# Antibody mutations against an HTH cro/C1-type domain

The target is a bacterial HTH cro/C1-type domain-containing protein.

Target sequence: MENLKYNKIKVALAERDLSNKWLANKLGKTEMTVSRWVSNKCQPTIETLYKIAFVLEMEAKDLLSPIETLSNNKY

Starting Fv, numbered sequentially along each chain: VH: EVQLVQSGAEVKKPGASVKVSCKASGYTFTGFRIYWVRQAPGQGLEWIGEIYPRNGETNFNEKFKSRATLTVDTSTSTAYLELSSLRSEDTAVYYCARGPDFRYWGQGTLVTVSS VL: DIQMTQSPSSLSASVGDRVTITCKASQNINIDLAWFQQKPGKAPKGLIRSADELESGVPSRFSGSGSGTDFTLTISSLQPEDFATYYCQQDRSKPYTFGQGTKVEIK

All structures and binding outcomes here are computed predictions, with no affinity measurements behind them.

## The VL loops

Round 1: What does VL S50→N do in CDR-L2?

Result: It is predicted to destabilize the complex, and the starting design remains the baseline. VL S50 only grazes target W22 and N25. The mutant cannot be placed reliably on the target, so crowding by the larger amide is only a possible explanation.

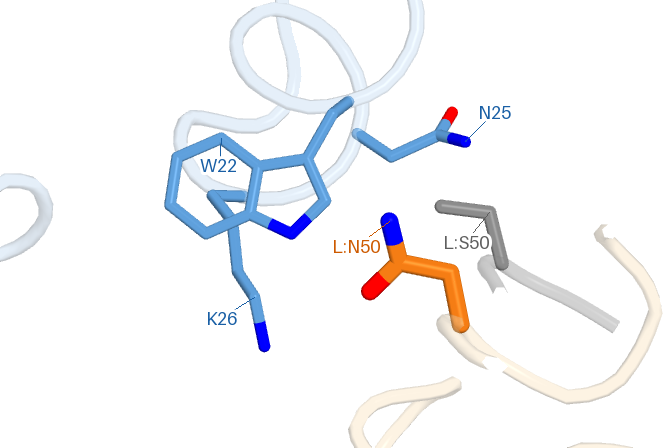
VL S50→N near target W22, N25 and K26, with the old side chain gray, the new one orange and target residues blue. Only one of the repeated predictions is pictured each time, with dashes for its possible hydrogen bonds; the description keeps to bonds found in a majority of the models.

Round 2: How does VL K94→T fare in CDR-L3?

Result: The mutation is predicted to be harmful and is dropped. VL K94 forms a salt bridge with target E57, which short, neutral threonine cannot reproduce. That loss is a likely cause, although the mutant's binding position is uncertain.

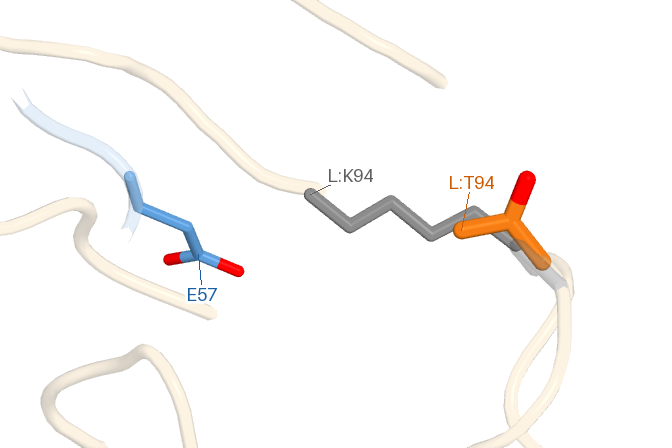
VL K94→T near target E57.

## The VH loops

Round 3: What follows from VH R54→K in CDR-H2?

Result: It is predicted to be harmless but no help, so the baseline stands. Like arginine, lysine rests against target E59, forms a salt bridge with target D62 and lies near the like charge of target K61. Either long, positive side chain seems to serve.

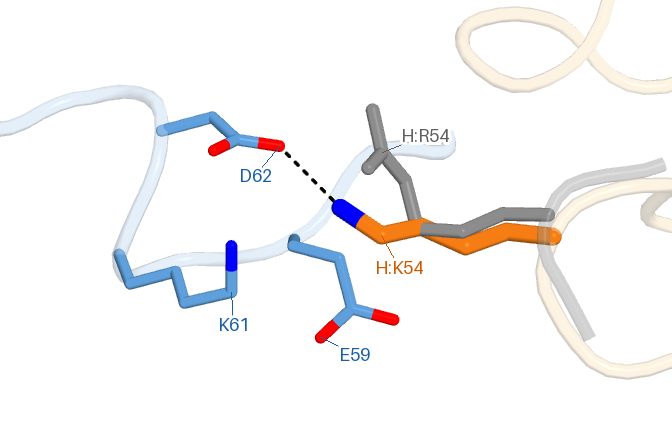
VH R54→K near target E59, K61 and D62.

Round 4: What happens with VH G99→R in CDR-H3?

Result: The modelled interface deteriorates, and glycine stays. VH G99 brushes target E57, but adding an opposite charge nearby leaves no dependable binding position. The loop may lack room for arginine or need glycine's backbone freedom.

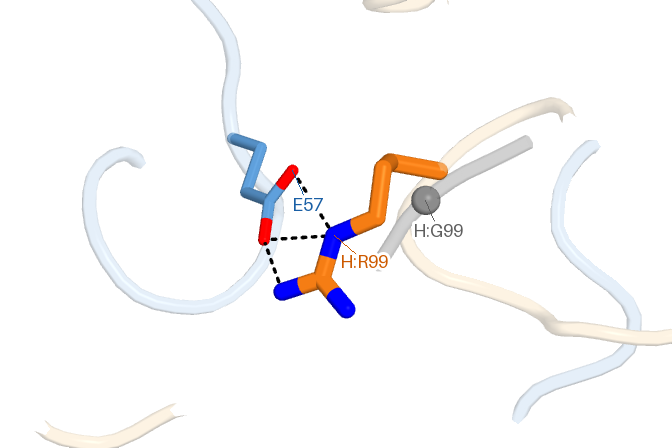
VH G99→R near target E57.

Round 5: What about VH R103→G, further along that loop?

Result: It is predicted to stabilize the complex and enters the baseline. VH R103 lay against target D17, forming a salt bridge with it and a hydrogen bond to its backbone. Glycine makes no lasting target contact, so the contacts do not explain the gain. The loop may simply settle more easily.

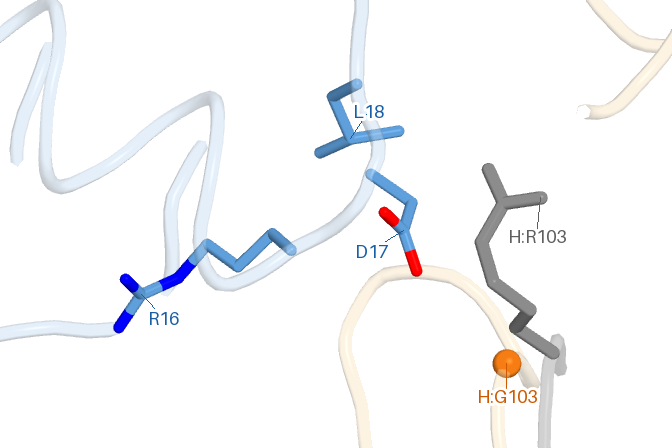
VH R103→G near target R16, D17 and L18.

## CDR-L1, CDR-H1 and CDR-L2

Round 6: How does VL D32→S affect the complex?

Result: The modelled interface improves, and the mutation is carried forward. In the baseline going into this round, VL D32 only skims target N25 and K26. Serine hydrogen-bonds to target N25, while VL D91 loses its salt bridge with target K26. A small, neutral hydroxyl appears to suit this helix surface better than a carboxylate.

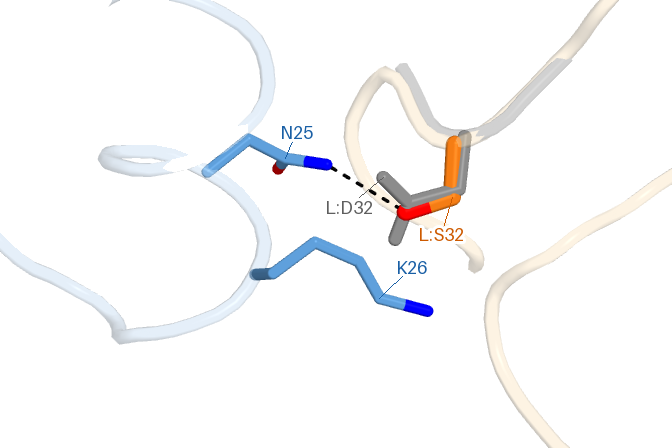
VL D32→S near target N25 and K26.

Round 7: What do VH F32→L, VH R33→F and VL S32→G do together?

Result: They are predicted to destabilize the complex severely and are discarded. In the baseline, VH F32 lies against target E15 and R16, VH R33 rests on target E57, and VL S32 bonds to target N25. The mutant gives up an aromatic ring at VH 32, a positive charge and a hydroxyl, and has no reliable placement. Any of these could contribute.

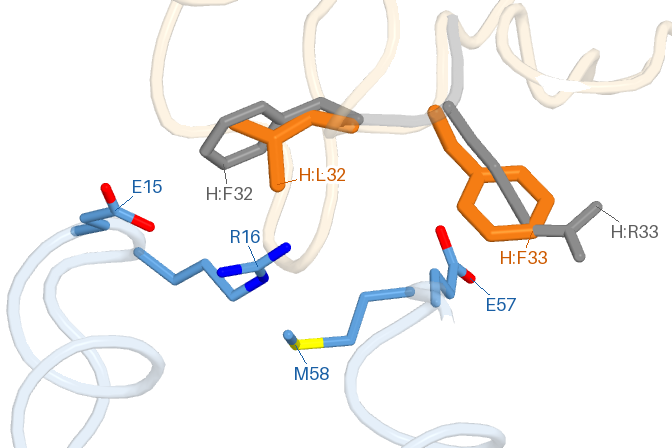
VH F32→L and VH R33→F, laid onto the earlier design's pose, near target E15, R16, E57 and M58.

Round 8: What is the effect of VL S50→G?

Result: It is predicted to be very harmful, so serine stays. VL S50 lightly touches target K21 and W22, whereas glycine grazes only K21. So small a contact change hardly explains the outcome. Since asparagine also fared worse, serine may have the size and backbone preferences this loop needs.

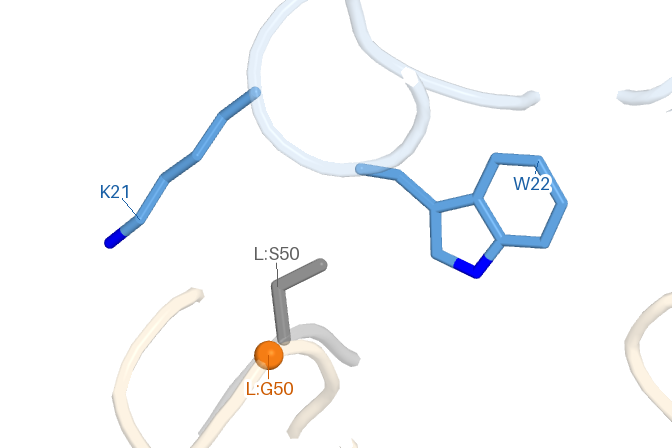
VL S50→G near target K21 and W22.

## CDR-H3 and the surrounding loops

Round 9: What comes of VH D101→F in CDR-H3?

Result: The modelled interface deteriorates, and the mutation is not kept. Both side chains sit against target L18. A hydrophobic ring might seem a natural partner for leucine, but it adds no new contact, and the reason for the decline is unclear.

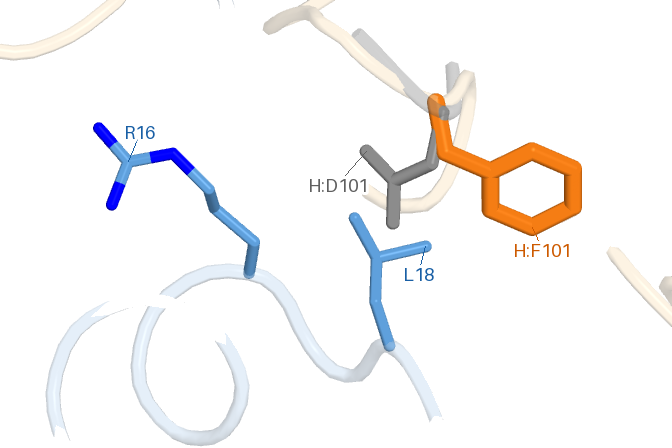
VH D101→F near target R16 and L18.

Round 10: How do VH R33→K, VH E57→N and VL Y96→F fare as a set?

Result: They are predicted to be helpful, and all three join the baseline. In CDR-H1, VH K33 rests against target E57 as arginine did. In CDR-H2, VH 57 has no persistent target contact before or after. In CDR-L3, VL Y96 brushed target K26 and E57, and phenylalanine loses even that. Removing a negative charge from VH may suit the target's acidic patch, but no single mutation can be credited.

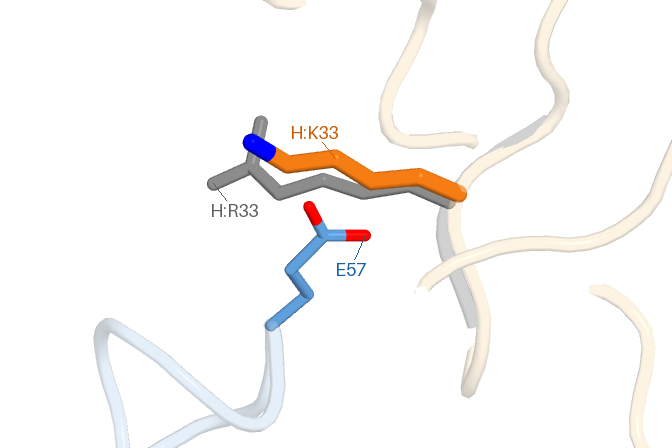
VH R33→K near target E57.

Round 11: What does VH D101→F do on this baseline?

Result: Here it is predicted to destabilize the complex strongly, and aspartate is retained. The contact with target L18 persists. Framework residue VL R49 gains a hydrogen bond to the backbone of target D17 but leaves target W22, and VH Y52 loses its hydrogen bond to target E59. The ring may be displacing its neighbours.

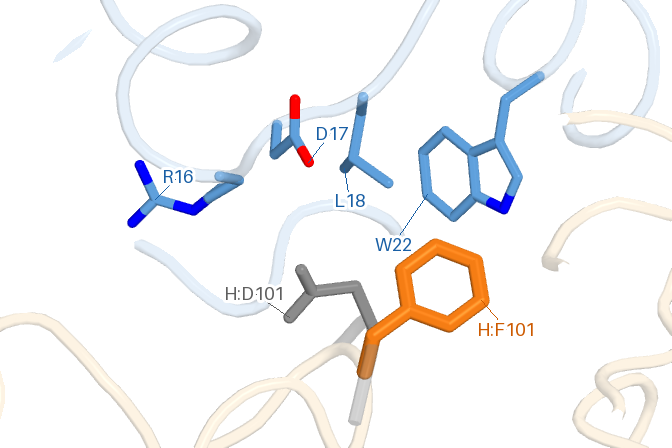
VH D101→F near target R16, D17, L18 and W22.

Round 12: How about VL E55→L in CDR-L2?

Result: The modelled interface is essentially no better or worse, and the baseline is unchanged. Neither side chain holds a contact with the target, which probably explains the tolerance. VL R49 gains a hydrogen bond to the backbone of target D17, without evident benefit.

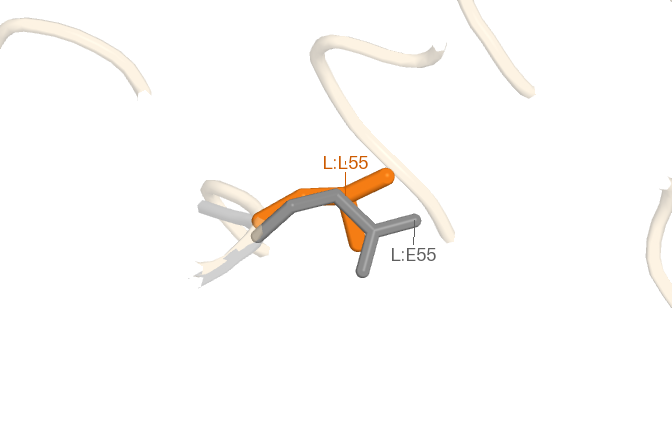
VL E55→L, with no target residue close enough to be drawn.

## The VL framework and loops of both chains

Round 13: What happens with VH Y52→K, VL I31→H and VL R49→M?

Result: The set is predicted to be very harmful and is left behind. VH K52 replaces tyrosine's hydrogen bond to target E59 with a salt bridge. VL H31 keeps isoleucine's contact with target N25 but not K21, and VL M49 keeps arginine's contact with target W22 but not L18.

Elsewhere, VH Y104 bonds to target D17 and VL D91 regains its salt bridge with target K26. However, hydrogen bonds from VL S32 to target N25 and from VL D91 to target W22 disappear. The new charge pairs apparently cannot offset a looser fit along the helix.

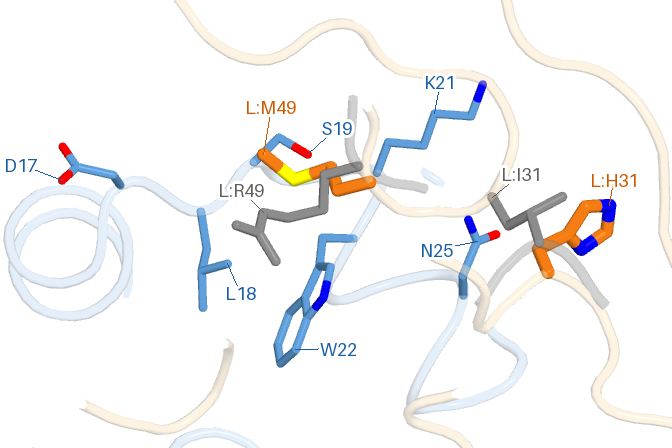
VL R49→M and VL I31→H near target D17, L18, S19, K21, W22 and N25.

Round 14: What is the outcome of VH D101→E, VL I31→E and VL R49→F?

Result: The modelled interface deteriorates sharply, and none is adopted. VH E101 stays on target L18 and adds a hydrogen bond to target W22. VL E31 trades packing on target K21 and N25 for a salt bridge with K21, while VL F49 shifts from target L18 and W22 to S19 and W22.

VH Y104 gains a bond to target D17, but hydrogen bonds are lost from VH Y52 to target E59, VH R98 to the backbone of target E15, and VL S32 to target N25. Local gains seem to come at the expense of the wider fit.

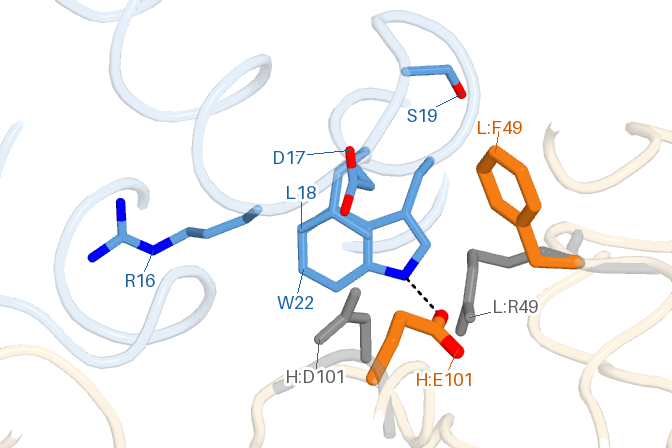
VL R49→F and VH D101→E near target R16, D17, L18, S19 and W22.

Round 15: How do VH G31→K, VH K33→E and VL E53→Q perform?

Result: They are predicted to destabilize the complex greatly, so the baseline holds. There, the VH G31 backbone bonds to target R16, VH K33 lies against target E57, and VL E53 bonds to target S19 and rests on target K21. The mutant's placement is uncertain. Like-charge repulsion near target R16 and E57 is plausible, as is a weaker attraction to K21.

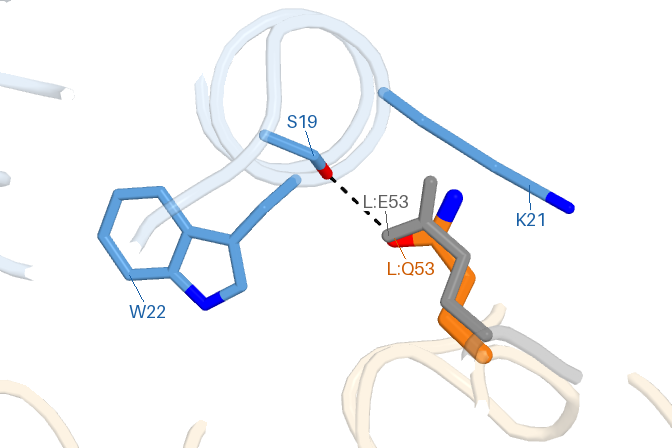
VL E53→Q near target S19, K21 and W22.

Round 16: What do VH Y52→L, VH R54→I and VH D101→T bring?

Result: Together they are predicted to be harmful and are not retained. VH L52 loses the hydrogen bond to target E59 and merely brushes target E57. VH I54 gives up both the packing on target E59 and the salt bridge with target D62. VH T101 only skims target L18 and W22. New bonds to target D17 from VH Y104 and VL R49 evidently do not compensate, and hydrophobic side chains seem poorly matched to the acidic patch.

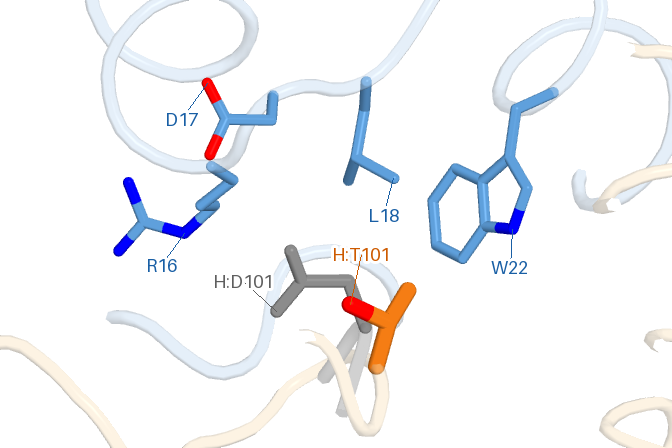
VH D101→T near target R16, D17, L18 and W22.

Round 17: What follows from VH F32→L, VH D101→L and VH Y104→F?

Result: The modelled interface deteriorates markedly, and the set is dropped. VH L32 still lies against target R16, VH L101 touches target W22 as well as L18, and VH 104 has no stable target contact either way. VH G31 loses its backbone bond to target R16, VH R98 loses its bond to the backbone of target E15, and VL R49 leaves target L18. These losses suggest a shifted fit that cannot be assigned to one mutation.

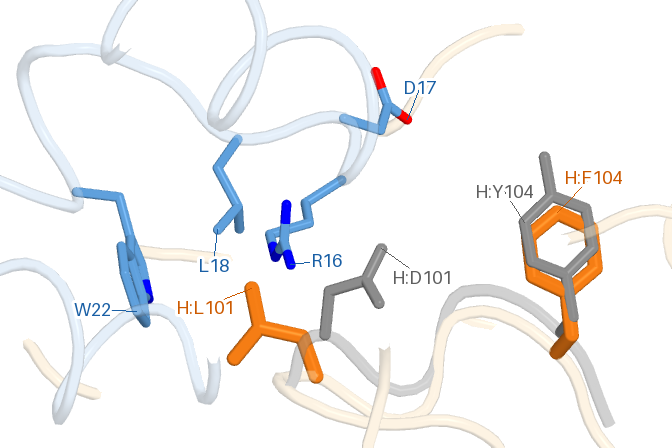
VH D101→L and VH Y104→F near target R16, D17, L18 and W22.

## What this target wants

The best design is the baseline from round 10, carrying VH R33→K, E57→N and R103→G with VL D32→S and Y96→F. It is predicted to bind far better than the start, and its interface is modelled with confidence.

Final sequence: VH: EVQLVQSGAEVKKPGASVKVSCKASGYTFTGFKIYWVRQAPGQGLEWIGEIYPRNGNTNFNEKFKSRATLTVDTSTSTAYLELSSLRSEDTAVYYCARGPDFGYWGQGTLVTVSS VL: DIQMTQSPSSLSASVGDRVTITCKASQNINISLAWFQQKPGKAPKGLIRSADELESGVPSRFSGSGSGTDFTLTISSLQPEDFATYYCQQDRSKPFTFGQGTKVEIK

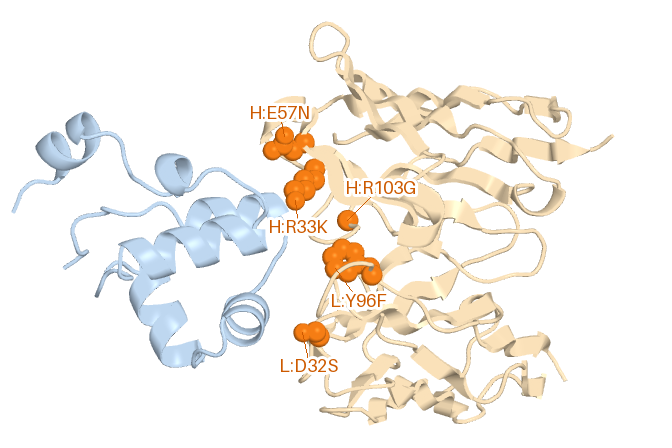
The whole final complex, with the target pale blue, the binder pale orange and side chains that differ from the start as orange spheres.

At the acidic patch of target E57, E59 and D62, the predictions favor long, positive side chains at VL 94, VH 33 and VH 54, with hydrogen-bonding tyrosines at VH 35 and 52.

Around target E15, R16 and L18, they favor keeping the hydrogen bonds of VH G31 and R98 and the packing of VH F32, P100 and D101. Glycine is preferred to arginine at VH 99 and 103.

Along target S19 to K26, the favored design uses serines at VL 32 and 50, packing from VL I31 and R49, and acidic side chains at VL 52, 53 and 91.

The predictions argue against replacing VH D101 or VL S50, removing positive charge beside the acidic patch, and adding a salt bridge or hydrophobic contact at the cost of the surrounding hydrogen bonds.